# Tuning a minibinder against an oyster NTR domain-containing protein

The starting design was a 63-residue, three-helix minibinder, modelled against the strands and adjoining loops of an NTR domain-containing protein from Ostreidae.

Target sequence: MDGTCRTLTVFLILALCASTVYPCRCNCNDVCICDCEFPAPTNGCKADFSLRGAVLTEKVVTVKGLLKREYIVDVLQYYKKPKGVRHQVRLITPLHTASCGVPLKLGQIYVLSGKLTGKLFQTDQCQYNRLYSSVPIFQREHLFC

Starting binder: MPFSLEDYLQFLRNGLLDGDDDGFDADDEEYRRILQDLSDEDYLAIYRAAQIARQAERRRAQA

This is the structural model for those sequences.
């Protein structure tokens, strides 16, 4: 039986907990994980933006003293369009998946959703993010808001 | 100035996607006209071609 804590040994979990969007929960037998509110979103319509876009580039940036991952996304279609729309956006996500960061593959088209802070689009694993080709055709109408 | 497919390819080749602090203005109606006629497959083919051309130009500039 495993009721014992394993979280202390490998991942240095102390540095990965986020305070607001995803509570990091560590117990004696679990590692810290991205823990999202239920129910999981089925589209991006409750977010600030929802779009279909091509991921063009990736780099690591510093935002308010924290390392984040920045993607440049070429927007092919908005499902929920914020004011001041751009064809290309800077999409920020936590650096690591343990912090709810979303890994995206360059040269692929995704449905992406999240929060807008100024000109920066922000997302994480708790938002609706899907490889577009993985969305069945009969479900694609549900992406529109 | 109206955007064409050639303008878009030139934009990608010039590297505006990697370091441009300001990005593109999303309200350019001609940019949307060009994109609305492209399938995702065709768009990605253009993207791949532009990345190959951009890399070739970087290699020549470094030689």
């Amino acid at each position: 039986m495993d009721g014992t804590c394993r979280t202390l040994t490998v991942f240095l979990i102390l540095a990965l907990c986020a305070s607001t969007v995803y509570p990091c929960r560590c117990n004696c037998n679990d590692v810290c994980i991205c823990d999202c509110e239920f129910p999981a979103p089925t589209n991006g319509c409750k977010a600030d933006f929802s779009l279909r876009g091509a991921v063009l580039t990736e780099k690591v940036v510093t935002v308010k003293g924290l390392l984040k991952r920045e993607y440049i996304v070429d927007v092919l279609q908005y499902y929920k369009k914020p004011k001041g729309v751009r064809h290309q956006v800077r999409l920020i996500t936590p650096l690591h998946t343990a912090s709810c960061g979303v890994p995206l593959k360059l040269g692929q088209i995704y449905v992406l959703s999240g929060k807008l802070t100024g000109k920066l689009f922000q997302t994480d694993q708790c938002q609706y993010n899907r490889l577009y080709s993985s969305v069945p055709i009969f479900q694609r109408e549900h992406l529109f808001c | 100035m109206p955007f064409s497919l050639e303008d878009y390819l030139q934009f990608l080749r010039n590297g505006l996607l990697d370091g441009d602090d300001d990005g593109f203005d999303a309200d350019d109606e001609e940019y949307r006209r060009i994109l609305q006629d492209l399938s995702d497959e065709d768009y990605l083919a253009i993207y791949r071609a532009a990345q190959i051309a951009r890399q070739a130009e970087r290699r020549r500039a470094q030689a």

The binder's third helix supplied much of the interface. Its Asp40 paired with target Arg52, while Tyr43, Leu44 and Tyr47 covered target Ala54, Leu56, Leu76, Gly107 and Ile109. Binder Tyr8, Tyr31 and Tyr43 all hydrogen-bonded to target Asp74.

Every structure and outcome here was computed rather than measured. Each round was compared with the reference, the best design up to that point.

## Round 1: L35K

After L35K, the binder was predicted to hold the target more tightly. In helix 2, Leu35 had only grazed target Leu76. Lysine packed against it, formed a salt bridge with target Asp74 and hydrogen-bonded to the backbone of target Val75. These gains apparently outweighed the loss of binder Tyr8's hydrogen bond, and the variant became the reference.

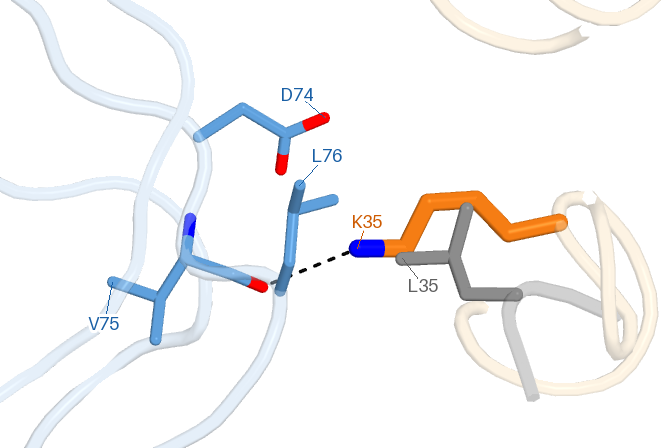
L35K beside target Asp74, Val75 and Leu76, with the old side chain gray, the new one orange and target residues blue. In every panel, a dashed line is a polar contact in that particular model; the discussion ignores those that don't recur across predictions.

## Round 2: D25L+Y31R

Introducing D25L+Y31R brought a steep decline in predicted binding. Binder Asp25, in a loop, had brushed target Arg86 and His87, while binder Tyr31 had engaged target Asp74 and His87. The variant could not be placed reliably, leaving the responsible mutation unknown. Both were discarded.

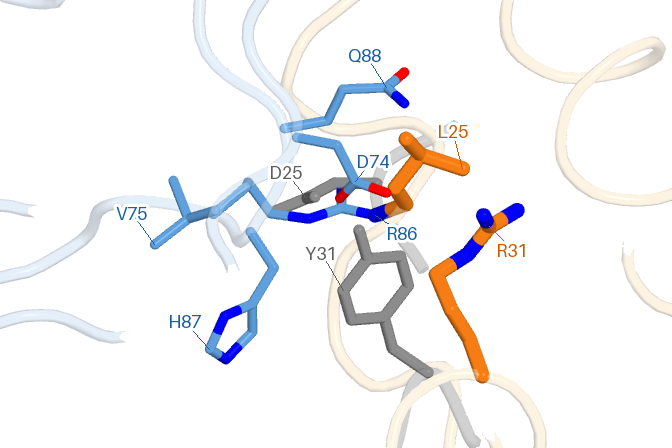
D25L+Y31R near target Asp74, Arg86 and His87.

## Round 3: Q51K

Carrying Q51K, the binder was expected to attach about as firmly as before. This helix 3 position traded a glancing contact with target Leu56 for one with target Leu106, and the new charge found no partner. The reference stood.

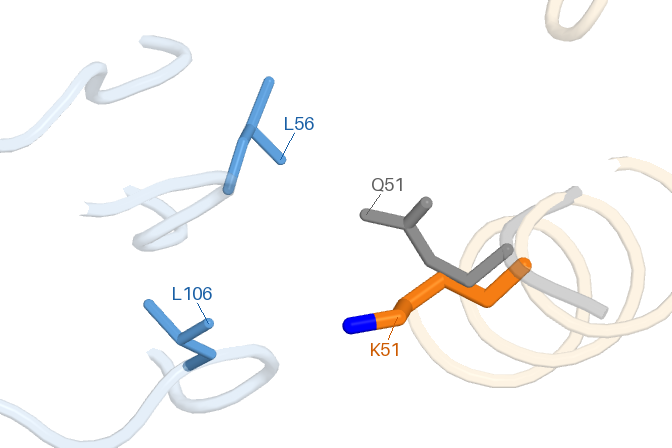
Q51K with target Leu56 and Leu106.

## Round 4: Y47I

In the Y47I variant, modelled binding was weaker than in the reference. Binder Tyr47 had rested on target Leu56 and Gly107 and hydrogen-bonded to the Leu56 backbone. Isoleucine lacks both the reach and the hydroxyl, a plausible cause, though no dependable pose emerged to confirm it. Tyrosine stayed.

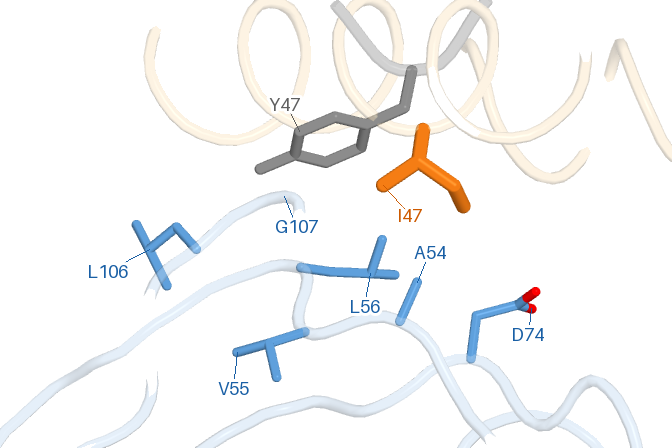
Y47I beside target Leu56 and Gly107.

## Round 5: Q51M

After Q51M, the predicted hold on the target loosened. Binder Gln51 had only skimmed target Leu56, and the variant's placement was uncertain, so the contacts did not explain the decline. The mutation was dropped.

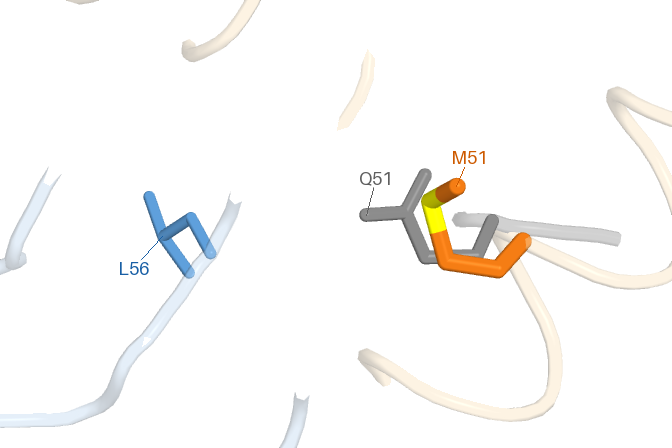
Q51M near target Leu56.

## Round 6: K35F

Introducing K35F lowered computed binding. Phenylalanine could reproduce neither lysine's salt bridge to target Asp74 nor its hydrogen bond to target Val75. That probably mattered, although the new complex was too uncertain to interpret. Lysine was retained.

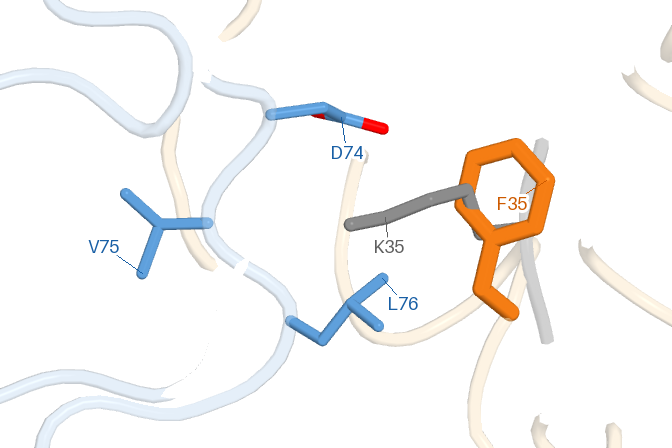
K35F with target Asp74, Val75 and Leu76.

## Round 7: D7I+G15V+R32Q

Carrying D7I+G15V+R32Q, the binder was predicted to attach more firmly. In helix 1, Gly15 had scarcely reached target Gln88, whereas valine packed on the hydrophobic target residues Leu56 and Ile72. Binder Arg32 had lacked a steady partner, but glutamine packed on and hydrogen-bonded to target His87. Position 7 made no lasting contact in either form.

The pose also shifted, bringing binder Ala26 onto target Gln88 and binder Asp27 into a hydrogen bond with the backbone of target His87. No single mutation could be credited, and all three were carried forward.

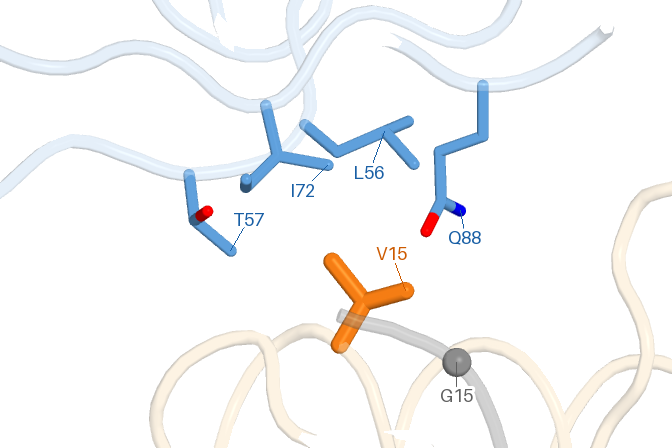
G15V near target Leu56, Ile72 and Gln88, with the old binder laid onto the new pose.

## Round 8: L12A+D40E+Y43F

In the L12A+D40E+Y43F variant, predicted binding was far weaker. Binder Leu12 had made no steady contact, but Asp40 and Tyr43 had been well engaged. Phenylalanine removed the hydroxyl that bonded to target Asp74, and the longer glutamate may have fitted target Arg52 poorly. Without a trustworthy pose these remained guesses, and the set was rejected.

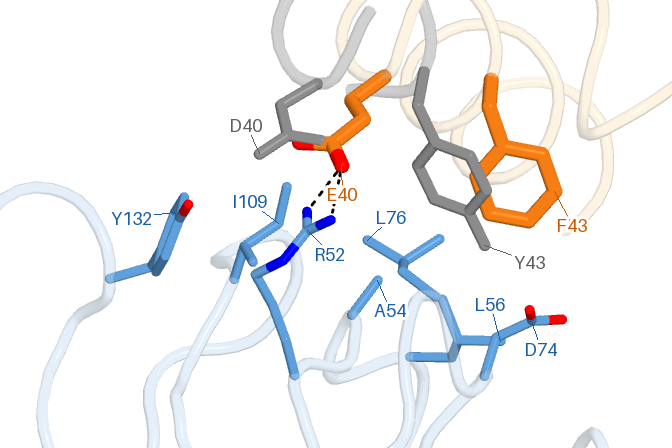
Y43F and D40E among target Arg52, Asp74, Leu76 and Ile109.

## Round 9: Y31L

After Y31L, the modelled binder held the target more tightly. Binder Tyr31 had hydrogen-bonded to target Asp74, while leucine made no steady contact. However, binder Tyr8 regained its bond to that aspartate, and binder Lys35 gained one to the backbone of target His87. Removing the tyrosine may have relieved crowding among the polar groups. Y31L joined the reference.

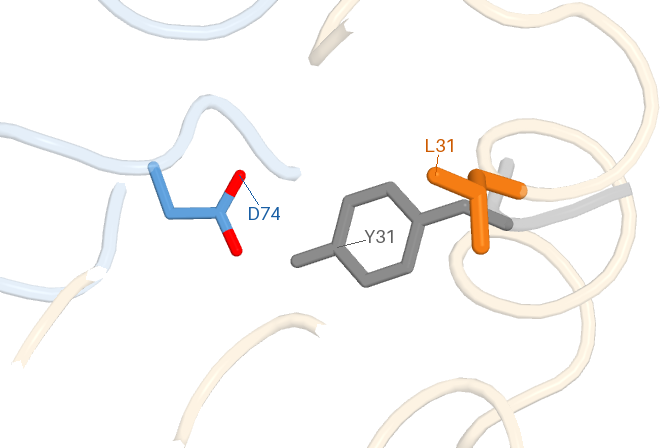
Y31L beside target Asp74.

## Round 10: Y8R+V15T+K35M

Introducing Y8R+V15T+K35M caused a large drop in predicted binding. Binder Arg8 turned a hydrogen bond with target Asp74 into a salt bridge, and Thr15 bonded to target Gln88. Met35, however, merely packed on target His87, giving up lysine's polar network. Binder Tyr47 also lost its hydrogen bond, and binder Asp22 approached the like-charged target Asp74. The losses seemingly dominated, and the set was discarded.

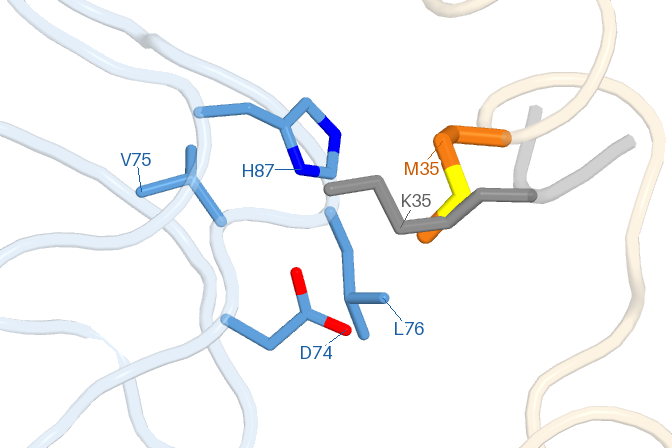
K35M with target Asp74, Val75, Leu76 and His87.

## Round 11: V15Y+Q32F+K35S

Carrying V15Y+Q32F+K35S, the binder was expected to attach far less firmly. In a shifted pose, binder Tyr15 lay against target Gln88, and Phe32 left target His87 for target Val75, Gln77, Tyr78 and Val85. Ser35 kept only the contact with target Leu76. The added aromatic packing apparently could not replace lysine's polar bonds, and none of the mutations was kept.

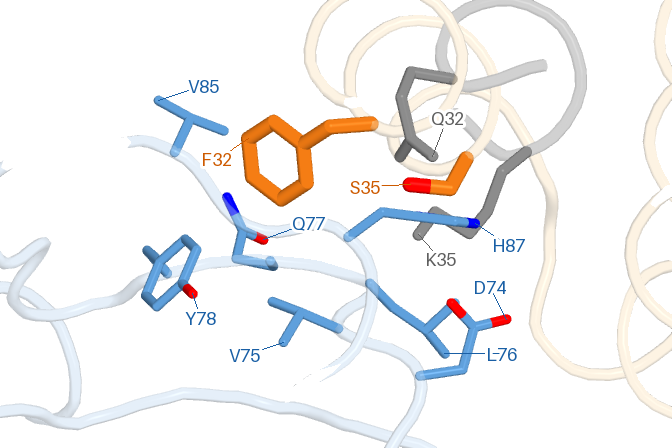
Q32F and K35S among target Asp74, Leu76, Tyr78, Val85 and His87.

## Round 12: D40E+Y47L

In the D40E+Y47L variant, computed binding was much weaker. Binder Glu40 still touched target Ile109 but lost the salt bridge to target Arg52. Leu47 kept target Gly107 but lost both packing and hydrogen bonding with target Leu56. Either loss could have contributed, and the first suggested that charge needed the proper reach. The reference was unchanged.

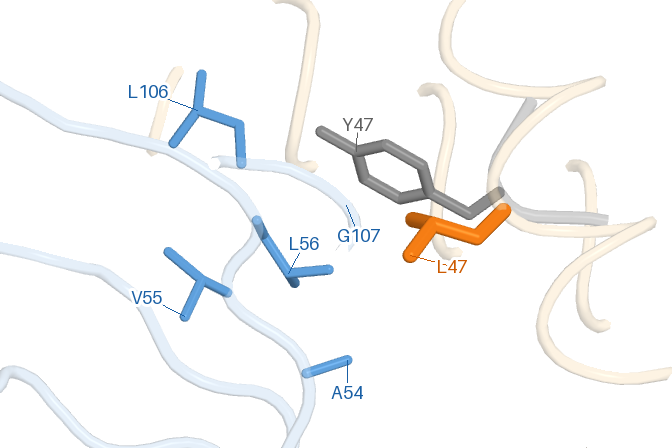
Y47L near target Leu56 and Gly107.

## Round 13: L12R+D20W

After L12R+D20W, the binder was predicted to hold on more loosely. In the reference, binder Leu12 now packed on target Leu56, and binder Asp20 paired with target Lys59 and Arg90. Arginine lost that packing, while tryptophan exchanged the salt bridges for contact with target Ile72 and Gln88. The pose moved, and binder Leu16 also left target Leu56. The new packing probably repaid too little, and both mutations were dropped.

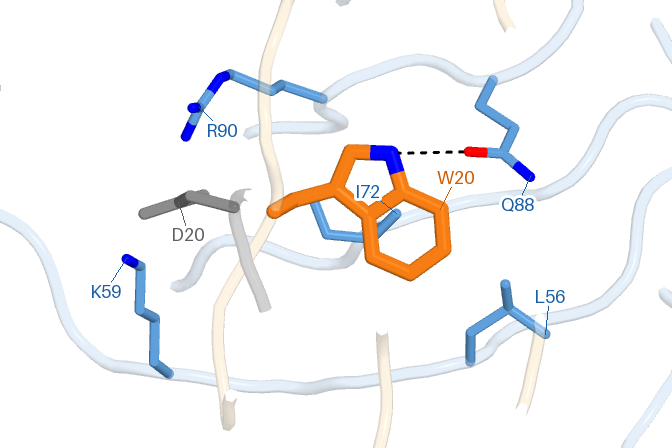
D20W with target Lys59, Ile72, Gln88 and Arg90.

## Round 14: D21P+A63Q

Introducing D21P+A63Q improved predicted binding. Binder Asp21 had lacked a stable contact, but proline settled on target Ile72 and Gln88, and neighboring binder Asp22 gained a salt bridge to target Arg86. Proline may also have stiffened the loop. Position 63 remained unengaged, making D21P the likelier cause, though it was not tested alone. Both were carried forward.

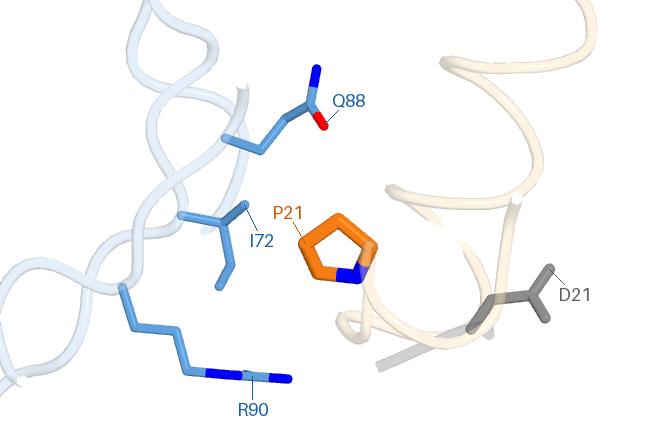
D21P near target Ile72, Gln88 and Arg90, with the old binder laid onto the new pose.

## Round 15: F24A+D28E

Carrying F24A+D28E, the modelled binder attached with about equal firmness. Neither loop position had held a steady contact, and Ala24 made none. Glu28 gained a salt bridge to target Arg86, but binder Gln32 and Lys35 lost their hydrogen bonds to target His87, perhaps cancelling the benefit. The reference stood.

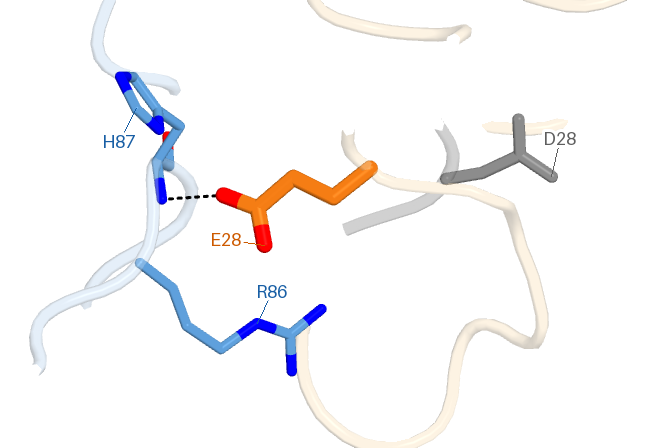
D28E beside target Arg86 and His87.

## Round 16: E57I

In the E57I variant, predicted binding was far weaker. Neither side chain at this helix 3 position steadily touched the target. Binder Lys35 lost its bond to target His87 and binder Pro21 gained contact with target Arg90, which hardly explained so large a decline. The mutation was rejected.

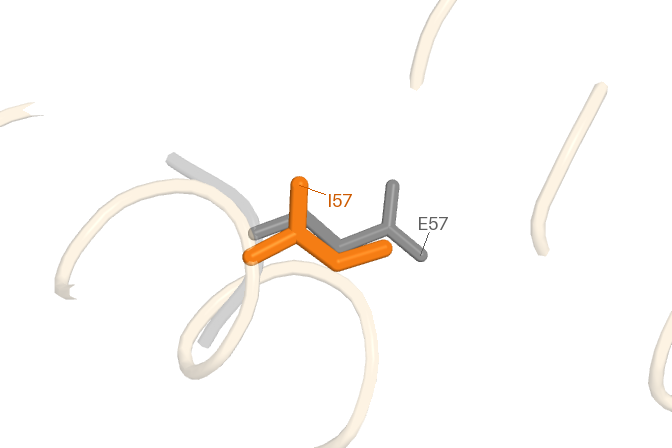
E57I, with no target residue close enough to be drawn.

## What the target wants from a binder

The best design came from round 14 and carried D7I+G15V+D21P+Y31L+R32Q+L35K+A63Q. Its predicted binding was far better than the starting design's, with a confidently modelled interface.

Final binder: MPFSLEIYLQFLRNVLLDGDPDGFDADDEELQRIKQDLSDEDYLAIYRAAQIARQAERRRAQQ

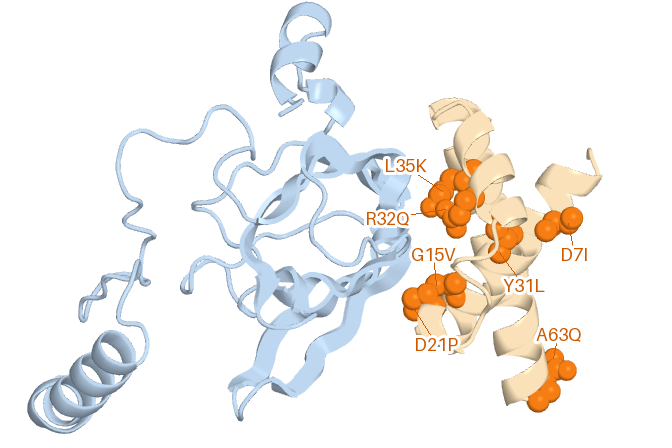
The final complex, with the target pale blue, the binder pale orange and side chains that differ from the start as orange spheres.

The predictions favored lysine at binder position 35, reaching target Asp74 and the nearby backbone, with binder Tyr8 and Tyr43 bonding to the same aspartate. Along helix 3, they favored a short acid at 40 for target Arg52 and tyrosine at 47 for target Leu56, which binder Leu12 and Leu16 also covered. The preferred binder loop placed Pro21 on target Ile72 and Gln88, between acids paired with target Arg90 and Arg86. In helix 2, glutamine at 32 engaged target His87, and leucine outperformed tyrosine at 31.

The predictions disfavored uncharged replacements for binder Lys35 and aliphatic ones for Tyr47. Combinations that lengthened binder Asp40 or traded salt bridges for aromatic bulk also fared poorly, as did hydrophobic replacements at binder positions 51 and 57, despite their having little or no target contact.